Substitutions in a nanobody against the DUF6984 domain-containing protein from Segatella oulorum

Target, the DUF6984 domain-containing protein, numbered along the chain shown: MRSNRKLFKGEIDLIEYLAAEAGYPLHKGWNETIRAYPITKDRIGTIALLINGDKVNLQQESFDIASCKFIDEDNVEVVAYLLVDMNKILCELDLWKVDDSPIIKIPSKEYFNKVPLIE
Starting nanobody, also numbered sequentially along its chain rather than by an antibody scheme: QVQLVETGGGLVQTGGSLRLSCKASGRTSRIRDMGWFRQAPGKERDFVAKIIVALGTTTYADSVKGRFTISRDNASNMVYLLMNNLKPEDTAVYYCAALLRGTGIFSPDNPDTYWGQGTQVTVSS

In silico complex, binder last:
Amino acid sequence: MRSNRKLFKGEIDLIEYLAAEAGYPLHKGWNETIRAYPITKDRIGTIALLINGDKVNLQQESFDIASCKFIDEDNVEVVAYLLVDMNKILCELDLWKVDDSPIIKIPSKEYFNKVPLIE
Amino acid sequence: QVQLVETGGGLVQTGGSLRLSCKASGRTSRIRDMGWFRQAPGKERDFVAKIIVALGTTTYADSVKGRFTISRDNASNMVYLLMNNLKPEDTAVYYCAALLRGTGIFSPDNPDTYWGQGTQVTVSS
């Protein structure tokens, strides 16, 4: 059963890193107004970002604004993407572990490396 | 809505070289894997090589390692397969393939895989 929740520390770190790479401003306390809605069944995975009690809209168009990578505890690479909706509002953090196994842990942000977006 | 178009096939003698090209067009921003499969007459479509688009990491079938090189040009959305030291057993229709994020495993069995129409490679003895 999926329900919204507070962001995990690692998710906050990823969003801050990706927003900075995109030049997307985040106000102080931004993470207090955003809830995570898990899109996948794994504990760490792709999440919809819900602002101020908004309901999830899985049908909305979304667009990558930045991507990065990290290495999971089992030495497998994970690619992370930050997305906005048509109004340029954050709507999704998309995580892909390249062997499709479950993500074990998002590391400290000093272990993130930027990945150029594909255009 | 991704279209893939292959070019570069042809007839070549044993020991020769060819370079296949694949142009991706349409909604390409969500492509995570691009690569090549091949199908000889009467056989299943076999994996040849892939590239993880975000990372540049390449993977090859054992039968082509050291002879084939996959590469990608970000600026043109082109993926290449340089085939050196070709053998008669490399004779097949070569298909470019792409998979979008969130649609599963890069495989001919995945119904969400995008395919080109194929280009024939014939290696004469």
């Amino acid at each position: 059963m999926r329900s919204n929740r507070k962001l995990f520390k690692g998710e906050i770190d990823l969003i801050e890193y990706l927003a900075a790479e995109a030049g997307y401003p985040l106000h102080k306390g931004w993470n207090e107004t955003i809830r995570a809605y898990p899109i996948t069944k794994d504990r760490i995975g792709t999440i919809a970002l819900l602002i101020n009690g908004d309901k999830v809209n899985l049908q909305q168009e979304s667009f990558d604004i930045a991507s990065c990578k990290f290495i999971d505890e089992d030495n497998v690479e994970v690619v992370a993407y930050l997305l906005v909706d048509m109004n340029k509002i954050l709507c999704e953090l998309d995580l892909w572990k390249v062997d499709d196994s479950p993500i074990i842990k998002i590391p400290s942000k000093e272990y993130f490396n930027k990945v150029p977006l594909i255009e | 809505q991704v279209q893939l178009v292959e070019t570069g096939g042809g007839l070549v003698q044993t020991g020769g070289s060819l370079r296949l090209s694949c142009k991706a067009s349409g909604r390409t921003s969500r492509i995570r894997d691009m690569g090549w499969f091949r199908q000889a007459p009467g056989k299943e479509r076999d994996f040849v090589a892939k590239i993880i688009v975000a990372l540049g990491t390449t993977t090859y079938a054992d039968s082509v390692k050291g002879r084939f090189t996959i590469s990608r040009d970000n600026a043109s959305n082109m993926v290449y397969l340089l085939m050196n030291n070709l053998k008669p057993e490399d004779t097949a229709v070569y298909y470019c393939a792409a998979l979008l994020r969130g649609t599963g495993i890069f495989s001919p069995d995945n119904p969400d895989t995008y395919w080109g129409q194929g280009t024939q490679v014939t290696v004469s003895s």
Every structure and every statement about binding here comes from computation, not from a laboratory measurement.

What happens in the first round, when the starting nanobody is the template and its CDR2 takes V53W, A54M and L55F together? In the template, V53 packs against the target's I118, A54 against V79, and L55 against K69, E77 and V79.

Prediction: the three substitutions leave binding about unchanged, so the template stays as it is. The nanobody sits differently, though. W53 has no steady contact, M54 packs against the target's R2, Y37 and L58 while its backbone hydrogen-bonds to R2, and F55 only grazes Y37 and L58. Probably the new greasy contacts roughly repay the lost ones.

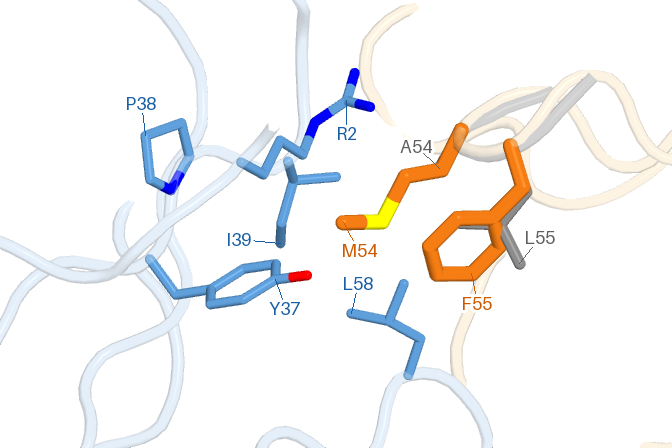
A54M and L55F with the old binder laid onto the new pose, near target residues R2, Y37, P38, I39 and L58; old side chains are gray, new ones orange and the target's blue. Here and below, any dashes link polar atoms that lie close in one sampled model; the text follows the consensus of the predictions, so the two can differ.

What if S29L in CDR1 is joined by I52R in CDR2? S29 makes only light contact with the target's D64 and I118, while I52 packs against W96 and V98.

Prediction: this pair is expected to impair binding, and the template is kept. The model finds no reliable placement for the variant, so no new contacts can be read. One likely factor is that R52 brings a charge to a spot where an oily side chain had been resting on W96 and V98, but the round cannot separate it from S29L.

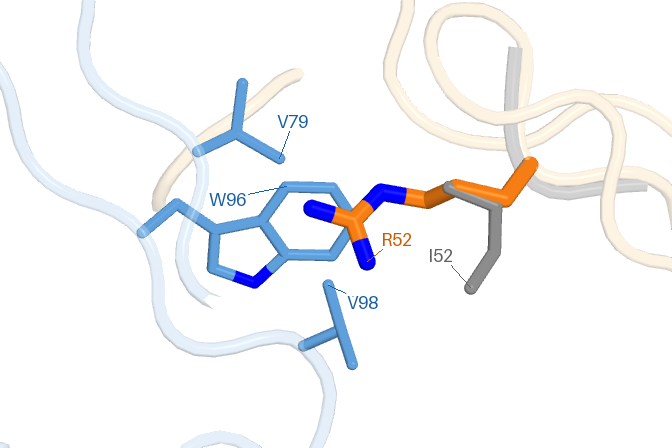
I52R, with the variant laid onto the earlier design's pose, near target residues V79, W96 and V98.

How does the template respond to R27Q, L55F and R101F? R27 in CDR1 forms a salt bridge with the target's E61. L55 packs against K69, E77 and V79. R101 in CDR3 forms salt bridges with D64 and D94 and packs against Y81.

Prediction: binding is strongly impaired, and the template does not change. The variant's pose is too uncertain to interpret. Q27 and F101 are both uncharged, so neither can replace the lost salt bridges, which probably matters here; the share owed to each substitution is unknown.

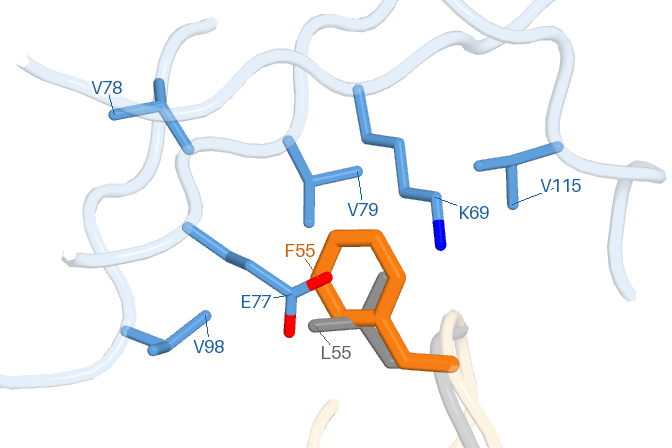
L55F, with the variant laid onto the earlier design's pose, near target residues K69, E77, V78, V79, V98 and V115.

And R30T together with L55G? R30 in CDR1 hydrogen-bonds to the target's S62, both to its side chain and to its backbone, and L55 is still packed against K69, E77 and V79.

Prediction: a large loss of binding is expected, and the template carries on unaltered. Again the model commits to no clear arrangement. Glycine has no side chain to pack with, and threonine is much shorter than arginine, so both contacts are likely weakened, though the two effects cannot be told apart.

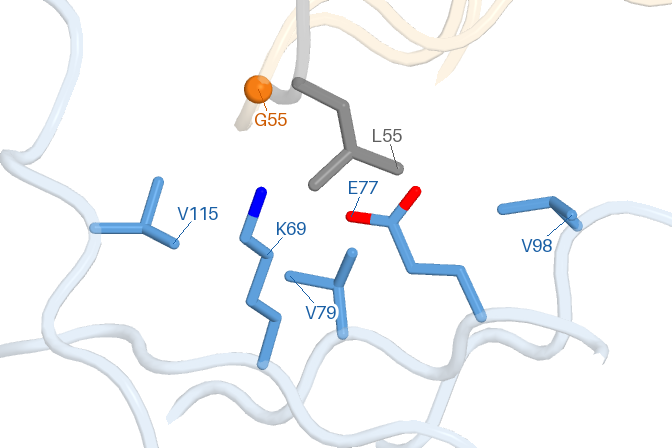
L55G near target residues K69, E77, V79, V98 and V115.

What does S29R do on its own? This is the same S29 that lightly touches the target's D64 and I118.

Prediction: the single substitution is predicted to impair binding, so S29 remains. There is no dependable pose to show why. A positive charge near D64 might have seemed welcome, so charge alone does not explain the result. Size may: arginine here and leucine in the earlier pair are both much bulkier than serine.

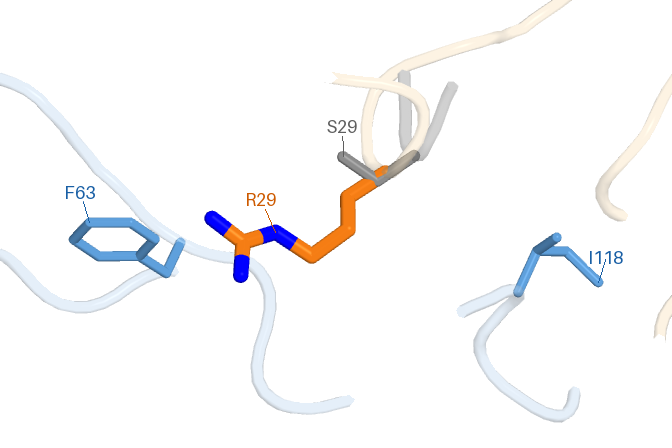
S29R near target residues F63 and I118.

What follows from two conservative substitutions, R32K in CDR1 and I52V in CDR2? R32 packs against the target's W96 and forms a salt bridge with D100; I52 packs against W96 and V98.

Prediction: together they are predicted to improve binding, and both enter the template. K32 keeps the packing on W96 and the salt bridge with D100. V52 still packs against W96 but no longer against V98. Elsewhere, the binder's R30 gains a salt bridge with E92, and R101 now also packs against W96. These gains probably outweigh the small loss at V98, but neither substitution can be credited alone.

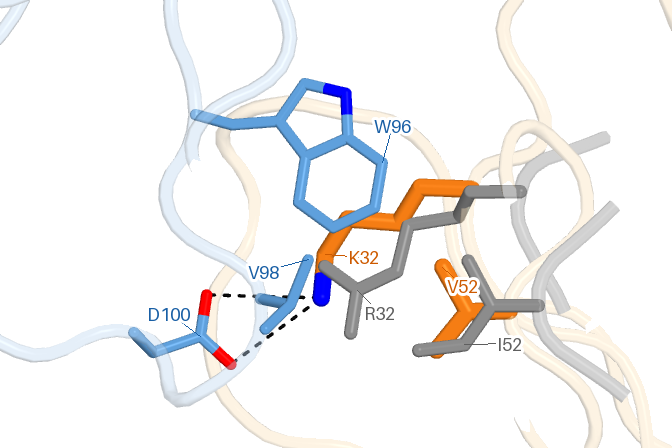
R32K and I52V near target residues W96, V98 and D100.

With that template, what becomes of K32L, A54K and R101F? K32 has its W96 packing and D100 salt bridge, A54 packs against the target's V79, and R101 bridges D64 and D94 while packing against Y81 and W96.

Prediction: binding is expected to be much weaker, and none of the three is kept. The model gives no trustworthy contacts. Two positive charges that faced acidic target residues are gone, and a new one arrives beside the oily V79; this mismatch is a reasonable suspect, with the blame undivided.

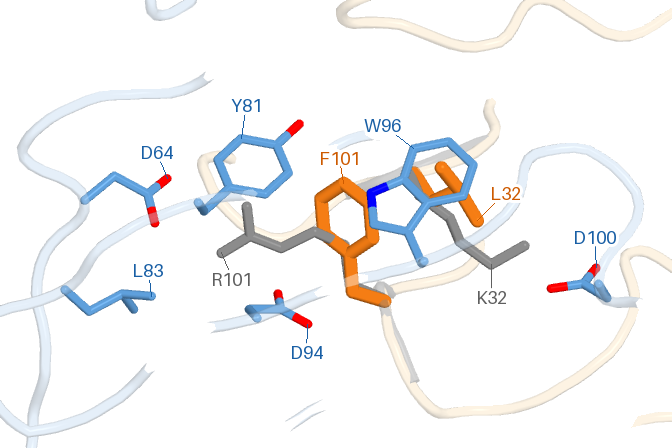
R101F and K32L, with the variant laid onto the earlier design's pose, near target residues D64, Y81, L83, D94, W96 and D100.

Does the template accept R30H, R101S and G104K? R30 hydrogen-bonds to the target's S62 and bridges E92, R101 has the contacts just described, and G104 in CDR3 makes only slight contact with D100.

Prediction: the combination is predicted to impair binding severely, leaving the template as before. No settled pose emerges. Serine is short and neutral, and histidine is mostly uncharged at neutral pH, so the pull on E92, D64 and D94 is probably reduced. A new lysine at 104 evidently does not make up for that.

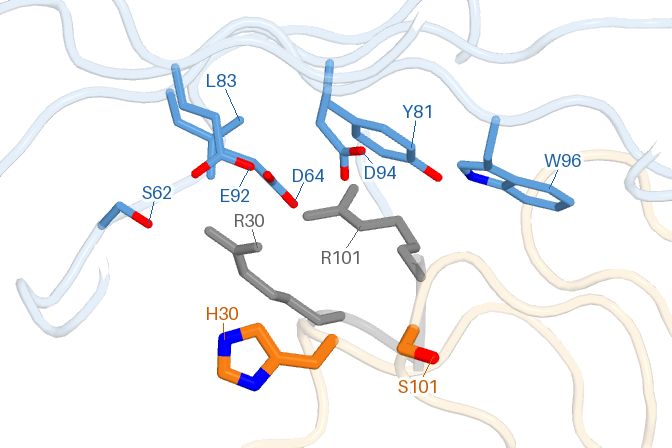
R101S and R30H, with the variant laid onto the earlier design's pose, near target residues S62, D64, Y81, L83, E92, D94 and W96.

What about oily side chains at the same two arginines, R30L and R101V? The template's R30 touches the target's S62 and E92, and its R101 touches D64, D94, Y81 and W96.

Prediction: a large drop in binding is expected, and both arginines stay. The variant's placement remains unresolved. Leucine and valine can pack but cannot form salt bridges, which likely leaves the target's acidic residues without partners.

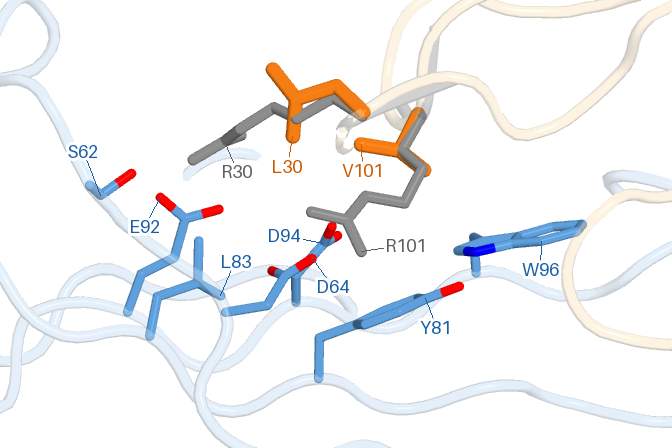
R101V and R30L, with the variant laid onto the earlier design's pose, near target residues S62, D64, Y81, L83, E92, D94 and W96.

And if the charge is reversed, with K50E in CDR2 and R101E in CDR3? K50 only skims the target's V98, while R101 holds its salt bridges with D64 and D94 and its packing on Y81 and W96.

Prediction: binding is again strongly impaired, and the template is untouched. No contacts can be assigned with confidence. At 101, a negative side chain would face two negative target residues, so repulsion is the likely problem, although K50E was present too.

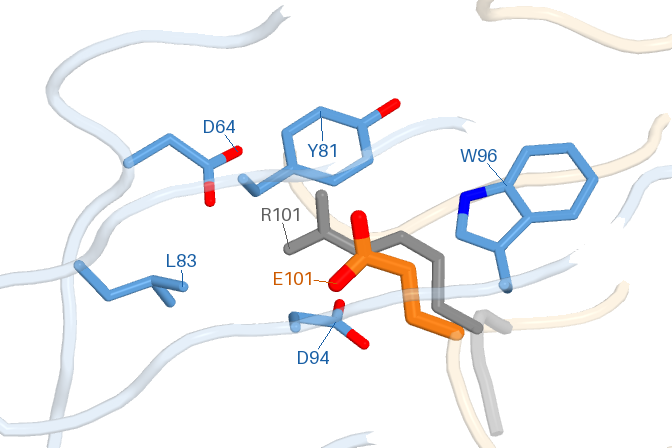
R101E, with the variant laid onto the earlier design's pose, near target residues D64, Y81, L83, D94 and W96.

How do R30P, K32M and I105Q fare as a set? R30 contacts the target's S62 and E92, K32 contacts W96 and D100, and I105 in CDR3 packs against D100.

Prediction: the set is predicted to bind far less well, so the template holds. The model again offers no firm pose. Proline and methionine carry no charge, so the salt bridges to E92 and D100 cannot be kept, a probable part of the loss; the effect of I105Q stays hidden.

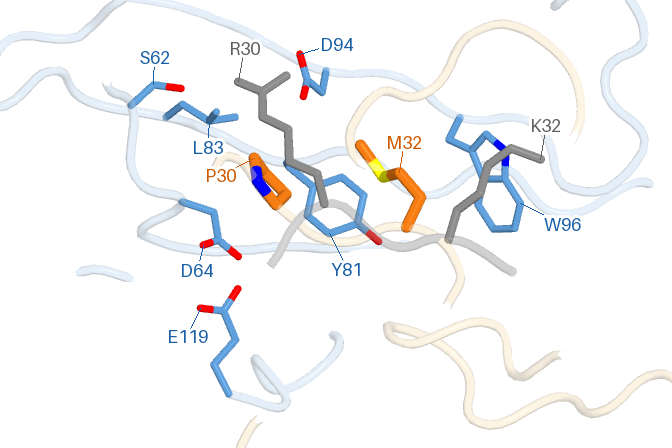
R30P and K32M near target residues S62, D64, Y81, L83, D94, W96 and E119.

What does L99R do alone? L99 in CDR3 has no steady contact with the target.

Prediction: this one substitution is predicted to improve binding, and R99 joins the template. It forms a salt bridge with the target's D100, a natural match of opposite charges and the likeliest reason for the gain. The pose also shifts. The binder's R30 now hydrogen-bonds to the backbone of S62, D33 packs against W96 and V52 against V98, while R30 loses its bridge to E92, R101 its packing on W96 and I105 its packing on D100.

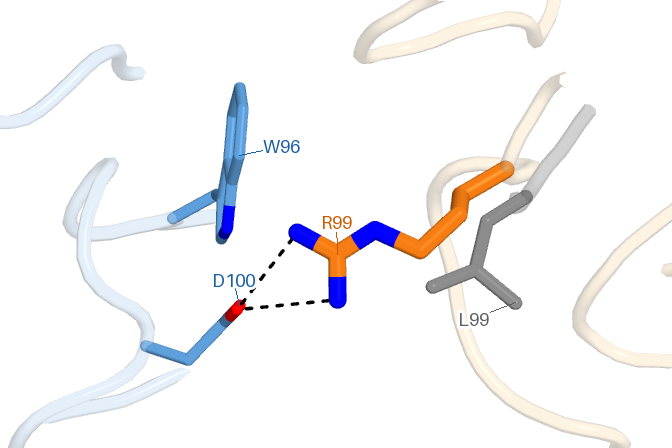
L99R near target residues W96 and D100.

What is the effect of M34V, G102V and S107P? M34 in CDR1 and S107 in CDR3 have no steady contact with the target, and G102 in CDR3 only brushes D94.

Prediction: binding is expected to improve, and all three are carried forward. Yet V34 and P107 still have no steady contact, and V102 merely brushes the target's I39 and E92. The contacts do not explain the gain, and it cannot be assigned to any one of the three.

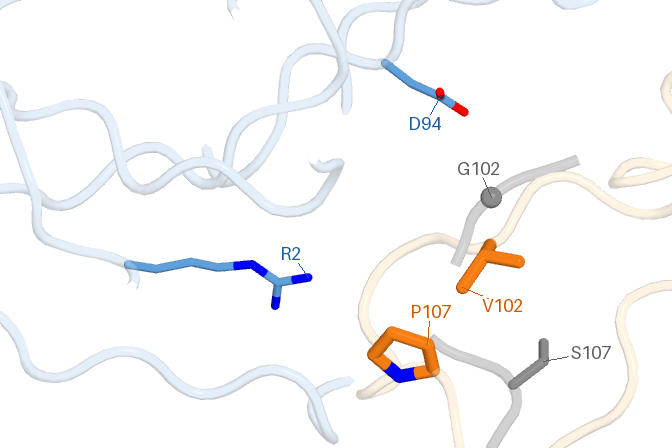
G102V and S107P near target residues R2 and D94.

What changes with T57N, I105S and F106Q, which bring in more polar side chains? T57 in CDR2 lightly touches the target's E77, I105 lightly touches L58, and F106 in CDR3 lightly touches R2.

Prediction: the trio is predicted to improve binding and becomes part of the template. N57 hydrogen-bonds to E77. S105 has loose contact with L58, Q59, Q60, S62 and E92, and Q106 with L58. The binder's K32 is again seen bridging D100, and V102 packs against T40, while K50 loses a hydrogen bond to the backbone of V98. Polar partners for a polar stretch of target may help, but the credit is shared.

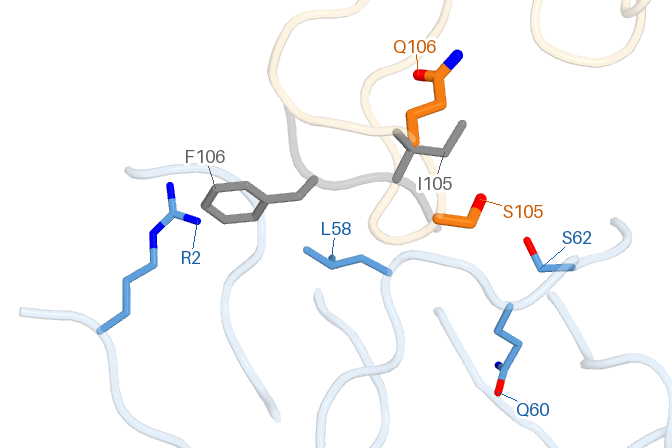
I105S and F106Q near target residues R2, L58, Q60 and S62.

What do two small extensions do, D33E in CDR1 and G104A in CDR3? D33 packs against the target's W96, and the backbone of G104 hydrogen-bonds to E92.

Prediction: the pair is predicted to improve binding, and both are kept. E33 still packs against W96. A104 keeps its backbone hydrogen bond to E92 and adds packing on I39, a plausible benefit of its extra methyl group. Elsewhere, the binder's R30 gains a salt bridge with D64 and V53 packs against I118. Which substitution matters more is not known.

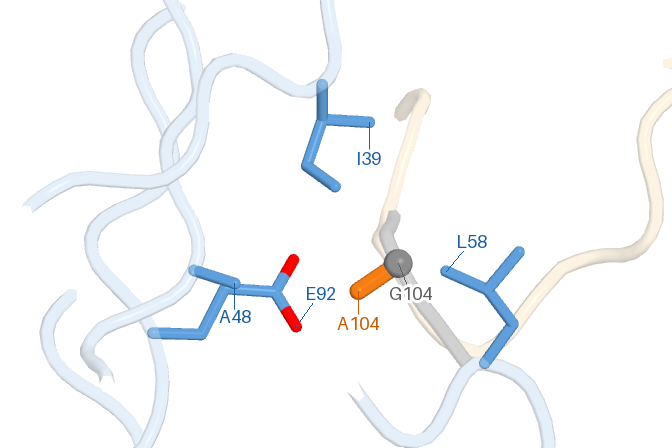
G104A near target residues I39, A48, L58 and E92.

Which design stands at the end? It is the template with this last pair included, predicted to bind far better than the starting nanobody: QVQLVETGGGLVQTGGSLRLSCKASGRTSRIKEVGWFRQAPGKERDFVAKIVVALGNTTYADSVKGRFTISRDNASNMVYLLMNNLKPEDTAVYYCAARLRVTASQPPDNPDTYWGQGTQVTVSS

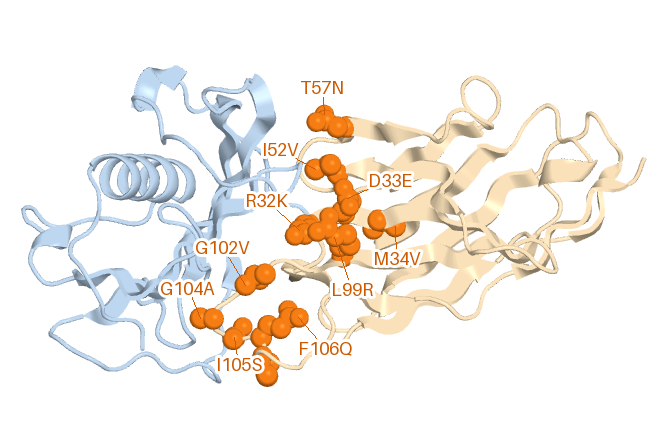
The whole final complex, with the target in pale blue, the binder in pale orange and the side chains that differ from the start as orange spheres.

What, then, does this target want from a binder? The predictions favor positive charge facing its acidic residues. R101, which meets D64 and D94, is the clearest case: phenylalanine, serine, valine and glutamate there all came with large predicted losses, though always alongside other substitutions. R30, near S62, D64 and E92, shows the same pattern with threonine, histidine, leucine and proline. R27 faces E61, and its one replacement, glutamine, also fell in a poor combination. At 32, lysine serves as well as arginine beside W96 and D100, while leucine and methionine appeared only in failing sets. R99 has the cleanest support, since it was tested alone.

Between these charges, the predictions favor modest oily side chains in CDR2: valine at 52 against W96, valine at 53 against I118, alanine at 54 against V79, and leucine at 55 against K69, E77 and V79. Arginine at 52, lysine at 54 and glycine at 55 all came with predicted losses, each in company. Phenylalanine at 55 is unsettled, neutral in one set and poor in another. Asparagine at 57, to meet E77, and alanine at 104, to meet I39, look useful but were never isolated.

The things to avoid are neutral or negative replacements for the key arginines, charge placed against the oily patch, and bulk at position 29, where serine is favored over both leucine and arginine.